The starting design is a 65-residue helical minibinder set against a response regulator from Anatilimnocola floriformis. Every structure and binding outcome described here is a computer prediction, not a measurement.

Target: MSVEGNDVLVIDDNSDSAHVLALLLRSWGYRARIAYSALEGLDAAKSSKPKCIVSDIGMPGMTGYDLARLIRQDDQLRDVPLIAFTAYSEPHEALKAGFDSHLVKTTDPLLIKDLLAKIVTMDKRLDQSEDLIKKQGEVIAEARDVMREVHKDVKEIKEELKEVKEDVGQIKKEIKEKS

Starting design: MSERLREYERRFRAIKRKLEERVAEESGESREFYREALDIVRRREDNPDDPVGFYQIVLYVEPLV

Backbone model:
């Protein structure tokens, strides 16, 4: 199972996000390399061509969109599968920039595992099958639903924290006035 | 607080506890693997302002333990 074709390059300026994905990939038998910027990632890909690149888009300076365009212009790297891996769903812009797939960071890891297995075992010159395209659509749709629930929960947490902060402030004010 | 968030908080605490057990019980490369995961979990615990990162860590670390 450990073959040269299982090399996955993870590109994300958020160190914890990159590392947790790399640990997960390694647990599945992949070799996972990490780059913390688009430029570092491009340099790493040129130094040793990965089987697949998983990249965040919203990186400071050179974005993942810029990275995708540069990879697609490079004669040695243009055929490398690119997966956008983001906090927000941007599938239209990601595909336009040259990404083959788009996943949100809250995607079920089993769906990520299945997608990656299909990608790394698929010969690029045999073309991606209609099954892979359909699977990408299903994964994107499901991840979009999960992200919607996550954003709803984040909103509720922020409102609850605001209310707690206001309550604590009022209690502190009342304590101070009574002293 | 949503039921989903409370569930994820319970899962987060369980993950941390299991990682601490694995680090204490394992050796060599296995210990270092779990140590790296535990370091990530602890950094997230110290930085609560990244809710997407919180969910990502729970989802991705839970299968490791």
């Amino acid at each position: 199972m450990s073959v040269e074709g299982n090399d996955v390059l993870v590109i994300d300026d958020n160190s914890d996000s990159a590392h947790v994905l790399a640990l997960l990939l390694r647990s599945w038998g992949y070799r996972a390399r990490i780059a913390y910027s688009a430029l570092e990632g491009l340099d790493a890909a040129k130094s040793s061509k990965p089987k697949c690149i998983v990249s965040d888009i919203g990186m400071p300076g050179m974005t993942g969109y810029d990275l995708a365009r540069l990879i697609r212009q490079d004669d040695q790297l243009r055929d490398v599968p690119l997966i956008a891996f983001t906090a927000y769903s941007e599938p239209h812009e990601a595909l336009k920039a040259g990404f083959d797939s788009h996943l949100v960071k809250t995607t079920d890891p089993l769906l990520i595992k299945d997608l990656l297995a299909k990608i790394v075992t698929m010969d690029k010159r045999l073309d991606q099958s209609e099954d892979l395209i359909k699977k990408q659509g299903e994964v994107i749709a499901e991840a979009r639903d999960v992200m919607r629930e996550v954003h709803k929960d984040v909103k509720e947490i922020k409102e609850e924290l605001k209310e707690v902060k206001e309550d604590v402030g009022q209690i502190k004010k009342e304590i101070k006035e009574k002293s | 607080m949503s039921e989903r968030l409370r569930e994820y908080e319970r899962r987060f605490r369980a993950i941390k506890r299991k990682l601490e057990e694995r680090v204490a019980e394992e050796s060599g490369e296995s210990r270092e693997f779990y140590r790296e995961a535990l370091d990530i979990v602890r950094r997230r615990e110290d930085n609560p302002d990244d809710p997407v990162g919180f969910y990502q860590i729970v989802l991705y670390v839970e299968p490791l333990v």

The binder's second helix lies along a target helix, with Phe33, Glu36, Ile40 and Arg43 facing the target's Asp16, His19, Val20 and Leu23. Its third helix runs between that same helix and the target's Lys105 to Pro109, placing Gln56, Leu59, Tyr60, Pro63 and Leu64 in the interface. Binder Ser2, Pro51 and Tyr55 also reach the target's C-terminal region, around Asp153.

The first variant carries Y60Q. Tyr60, in the third helix, sits among the target's Val20, Leu21, Leu24, Phe85 and Ile112 and hydrogen-bonds to the backbone of Lys105. The modelled interface improves, and this variant becomes the current lead. Gln60 keeps the hydrogen bond but, of that hydrophobic group, touches only Leu24. Meanwhile binder Gln56 gains a bond to the target's Ser17 backbone, and binder Pro63 reaches Pro109. A slimmer side chain may let the helix settle better while still satisfying the backbone partner.

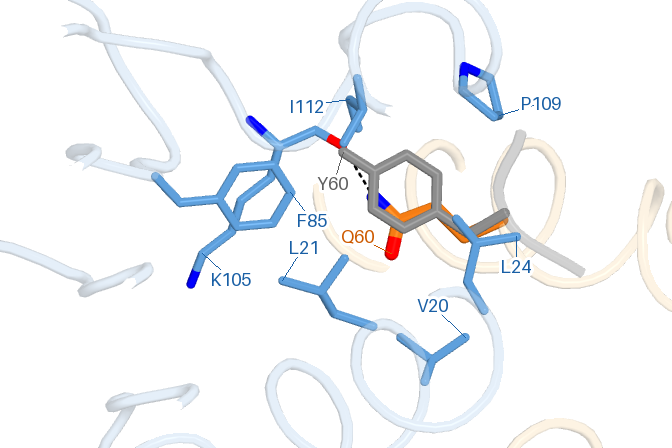
Y60Q beside target Val20, Leu24, Phe85 and Lys105, with the old side chain gray, the new one orange and target residues blue. The close-ups each come from a single predicted structure, whose polar contacts are dashed; the text follows the consensus of the predictions, so the two can differ.

A37L enlarges a second-helix alanine that only grazes the target's Leu23. The variant is a much poorer predicted binder. It has no reliable placement on the target, perhaps because there is too little room here for leucine.

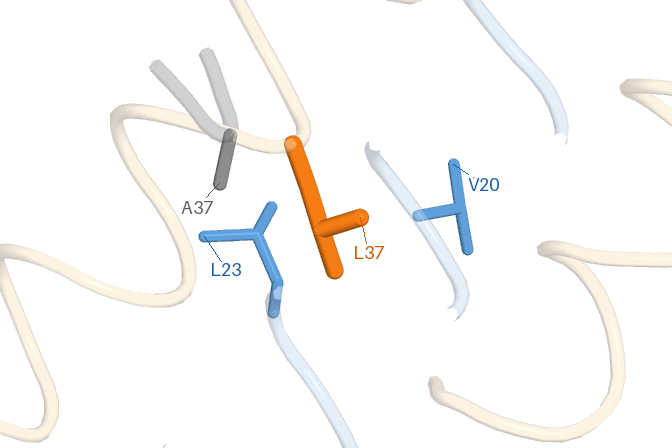
A37L with target Val20 and Leu23.

R43F replaces the second-helix arginine that rests against the target's Asp16 and forms a salt bridge with it. The variant ranks far lower. Phe43 still touches Asp16 but cannot pair with its charge. The binder's neighbouring Arg44 takes up a salt bridge there, apparently an inadequate substitute.

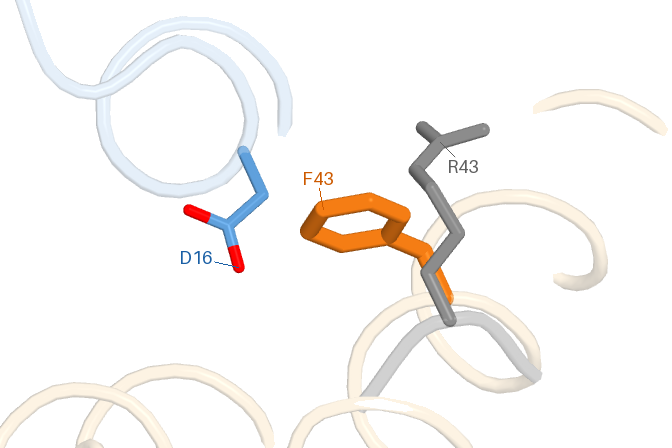
R43F with target Asp16.

S2R and L5M come together at the binder's N-terminus. In the current lead, Ser2 makes a backbone hydrogen bond with the target's Glu160, and Leu5 leans on Ile157. The pair comes out behind in the prediction. Neither new residue holds a steady contact, and binder Glu36 and Arg43 lose packing against His19 and Asp16. The effects of the two replacements cannot be separated.

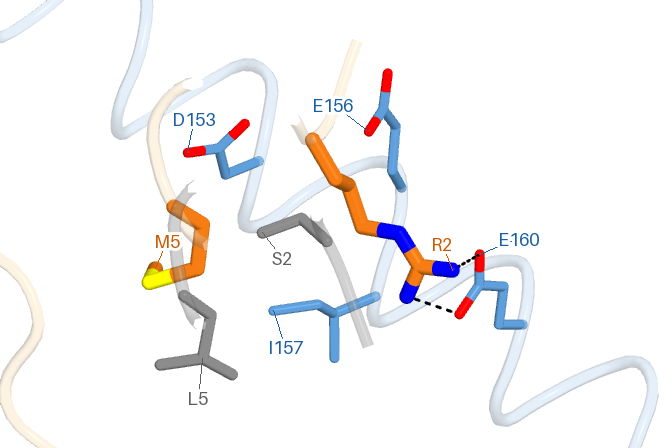
S2R and L5M with target Asp153, Glu156, Ile157 and Glu160.

R43L puts an aliphatic side chain in place of the arginine paired with target Asp16. The modelled interface deteriorates sharply. Leu43 hardly reaches the aspartate, Arg44 again steps in, and binder Pro63 loses contact with Leu24. Together with the phenylalanine result, this suggests that Asp16 wants a positive partner at position 43 specifically.

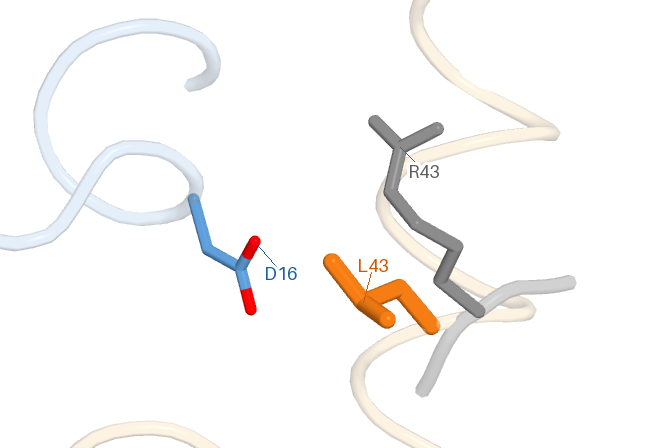
R43L with target Asp16.

The next variant combines R43H with Q56N. Arg43 supplies the bridge to Asp16, while Gln56, in the third helix, hydrogen-bonds to the side chain and backbone of target Ser17 and touches Val20 and Lys105. The combination is predicted to be severely damaging, leaving no dependable binding arrangement. Histidine is shorter than arginine and mostly neutral, and asparagine may fall short of Ser17, so either could be responsible.

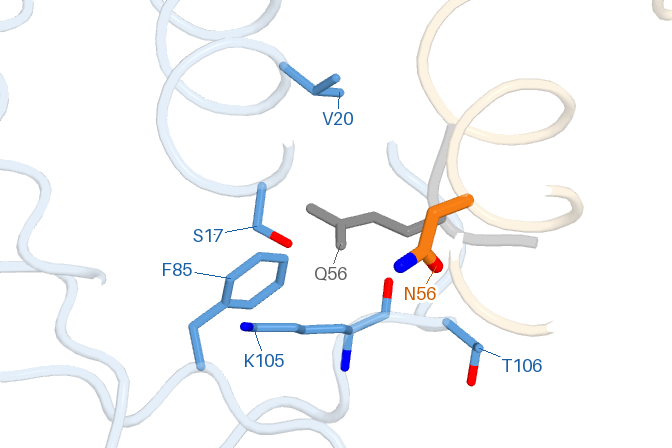
Q56N with target Ser17, Val20 and Lys105.

M1Q changes the binder's first residue, which touches the target's Glu160 and bonds to it through the backbone. The replacement is predicted to be tolerated, ranking about level, and is not carried forward. Gln1 has no lasting contact, so the methionine's interaction probably contributes little.

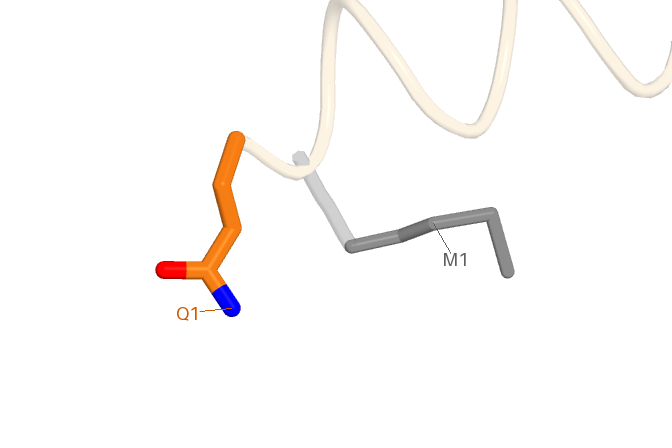
M1Q, with the old binder laid onto the new pose and no target residue close enough to draw.

I40T and Q60D alter both interface helices. Ile40 covers the target's Asp16, His19 and Val20, and Gln60 touches Leu24 and bonds to the Lys105 backbone. The variant comes out far behind, and the prediction cannot place it with confidence. Threonine offers less hydrophobic surface, while aspartate would bring a short, charged side chain into largely nonpolar surroundings. Both are plausible costs.

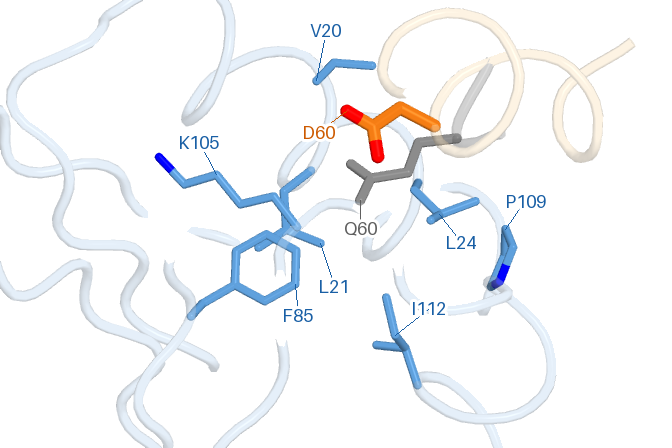
Q60D with target Val20, Leu24 and Lys105, the variant laid onto the earlier design's pose.

V52A and L64Y sit at opposite ends of the third helix, where Val52 meets the target's Ala87 and Leu64 meets Leu23 and Leu24. This variant is a far poorer predicted binder. With no trustworthy pose to inspect, lost packing at 52 and crowding at 64 remain guesses.

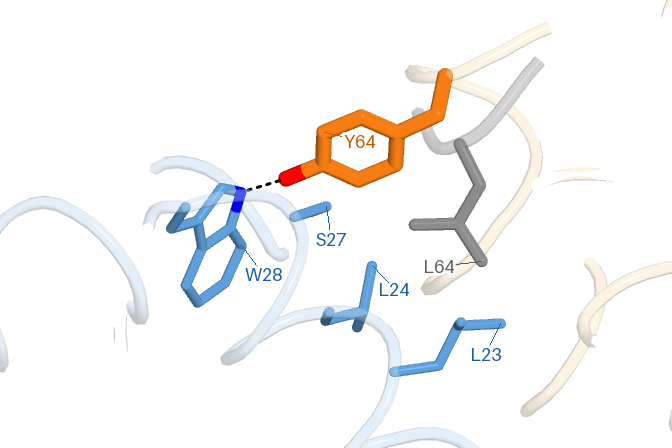
L64Y with target Leu23, Leu24, Ser27 and Trp28.

F33W enlarges the second-helix ring that rests on target Leu23. The variant ranks much lower. Trp33 still touches Leu23, and binder Gln60 and Val61 gain contact with Val20, but Arg43 loses packing against Asp16 and Gln56 against Val20. The bulkier ring may shift the binder, though these contacts do not explain so large a drop.

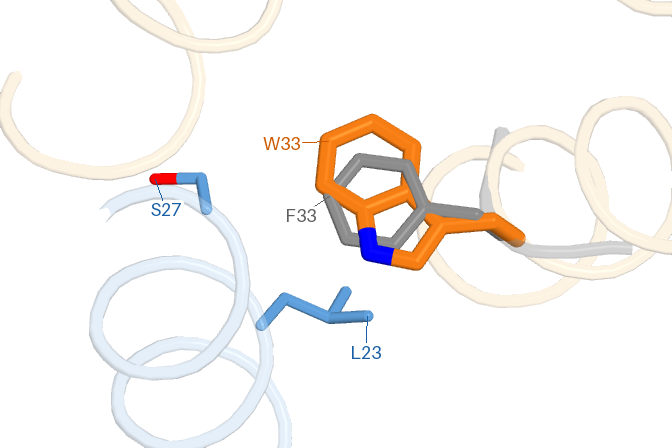
F33W with target Leu23 and Ser27.

Q60F and L64P replace the glutamine bonded to the target's Lys105 backbone and the leucine lying against Leu23 and Leu24. The modelled interface deteriorates badly, with no convincing docking left. Phenylalanine cannot make the side-chain hydrogen bond that tyrosine and glutamine both offer, and a proline directly after Pro63 could distort the helix end. Neither effect is tested alone.

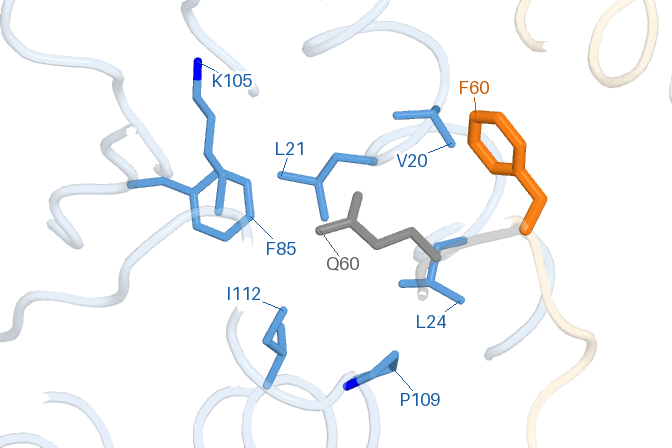
Q60F with target Leu24, Phe85 and Lys105, the variant laid onto the earlier design's pose.

L59F changes a third-helix leucine nestled against the target's Thr106 and Pro109. The replacement is predicted to be highly damaging. The binder's position becomes uncertain, which suggests that a rigid ring fits poorly against this stretch of the target.

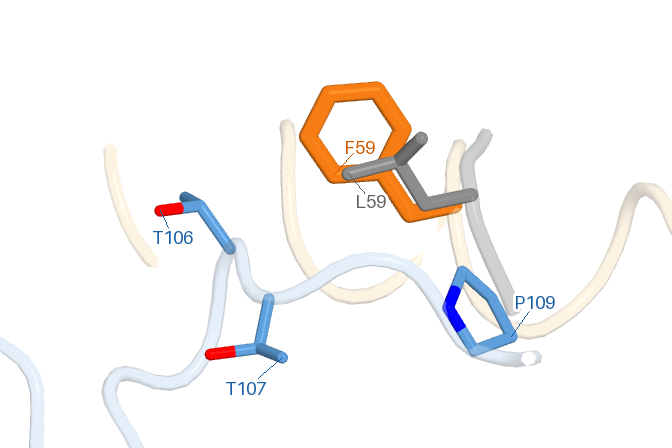
L59F with target Thr106, Thr107 and Pro109.

F33L is paired with G53L. Phe33 lies against target Leu23, whereas Gly53, early in the third helix, has no steady contact. The variant comes out ahead in the prediction and becomes the current lead. Leu33 only brushes Leu23, but Leu53 now packs against the target's Asp16 and Ser17, and binder Asp50 gains a hydrogen bond to Asn14. Binder Gln60 and Val61 reach Val20, while Arg43 loses its packing against Asp16 but keeps the salt bridge. Leu53 may fill a gap and steady the helix better than glycine, although the gain can only be credited to the pair.

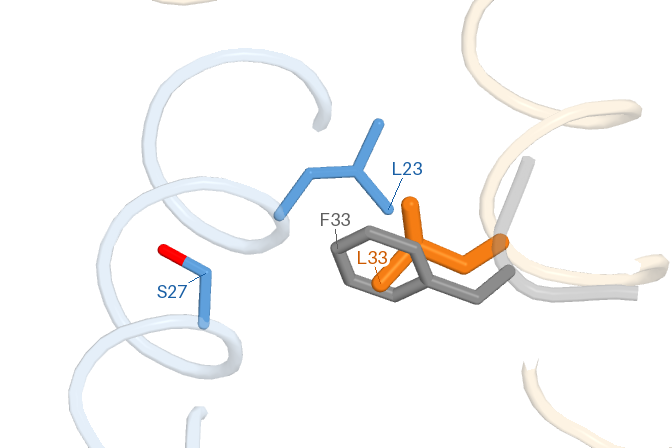
F33L with target Leu23 and Ser27.

I40L and L64T are made on this new lead, in which Ile40 contacts the target's Asp16, His19 and Val20, and Leu64 contacts Leu23. The variant ranks far lower and finds no well-defined position. Leucine's different branching may fit poorly at 40, or threonine may cover Leu23 too thinly.

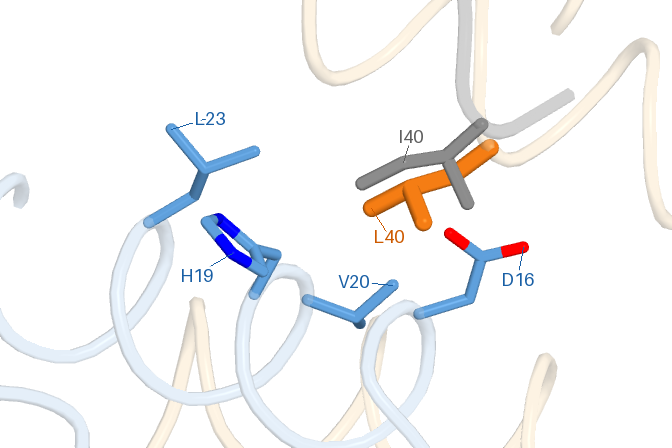
I40L with target Asp16, His19, Val20 and Leu23, the variant laid onto the earlier design's pose.

D49G removes a binder loop side chain that has no consistent contact with the target. The predicted ranking is essentially unchanged, and the current lead keeps Asp49. Glycine makes no steady contact either, as suits a position outside the interface.

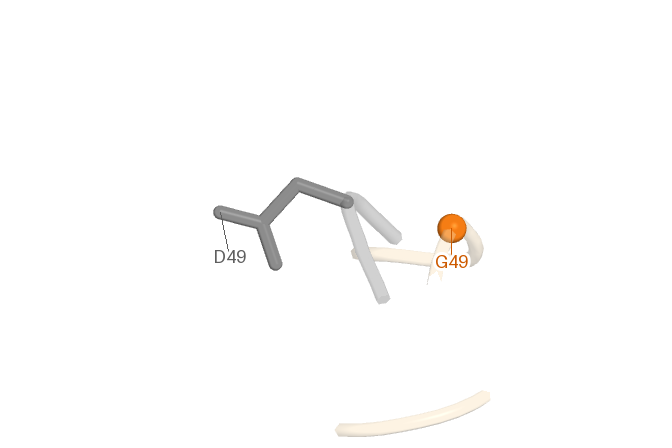
D49G, with no target residue close enough to draw.

The best design overall carries Y60Q, F33L and G53L. It is a far better predicted binder than the start, and its interface is modelled with confidence.

Final design: MSERLREYERRFRAIKRKLEERVAEESGESRELYREALDIVRRREDNPDDPVLFYQIVLQVEPLV

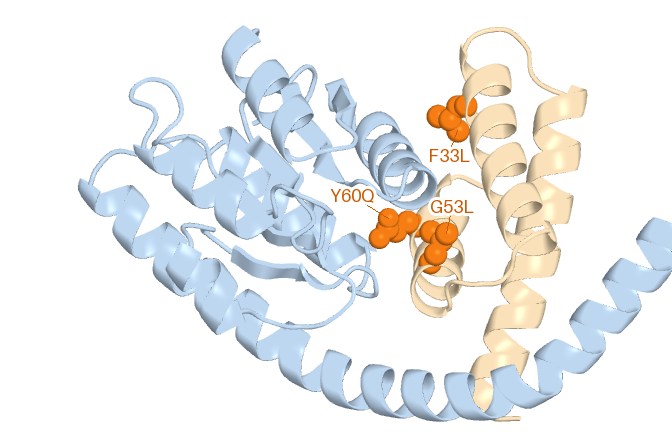
The final complex, with the target pale blue, the binder pale orange and side chains that differ from the start as orange spheres.

The predictions favor a binder that covers the target's Val20, Leu23 and Leu24 with moderately sized side chains and places polar partners around them. On the polar side, that means Arg43 for target Asp16, Gln56 for Ser17, and glutamine rather than tyrosine at 60 for the Lys105 backbone, supported by Glu36 at His19 and Asp50 at Asn14. The packing comes from binder Ile40, Val52, Leu59, Val61, Pro63 and Leu64, with leucines at 33 and 53 favored as a pair. The clearest things to avoid are a hydrophobic residue at 43 and added bulk at 33, 37 or 59. Replacements at 40, 52, 56 and 64, and aspartate or phenylalanine at 60, fare badly only in paired tests, so their individual costs are uncertain. Positions 1 and 49 appear to matter little.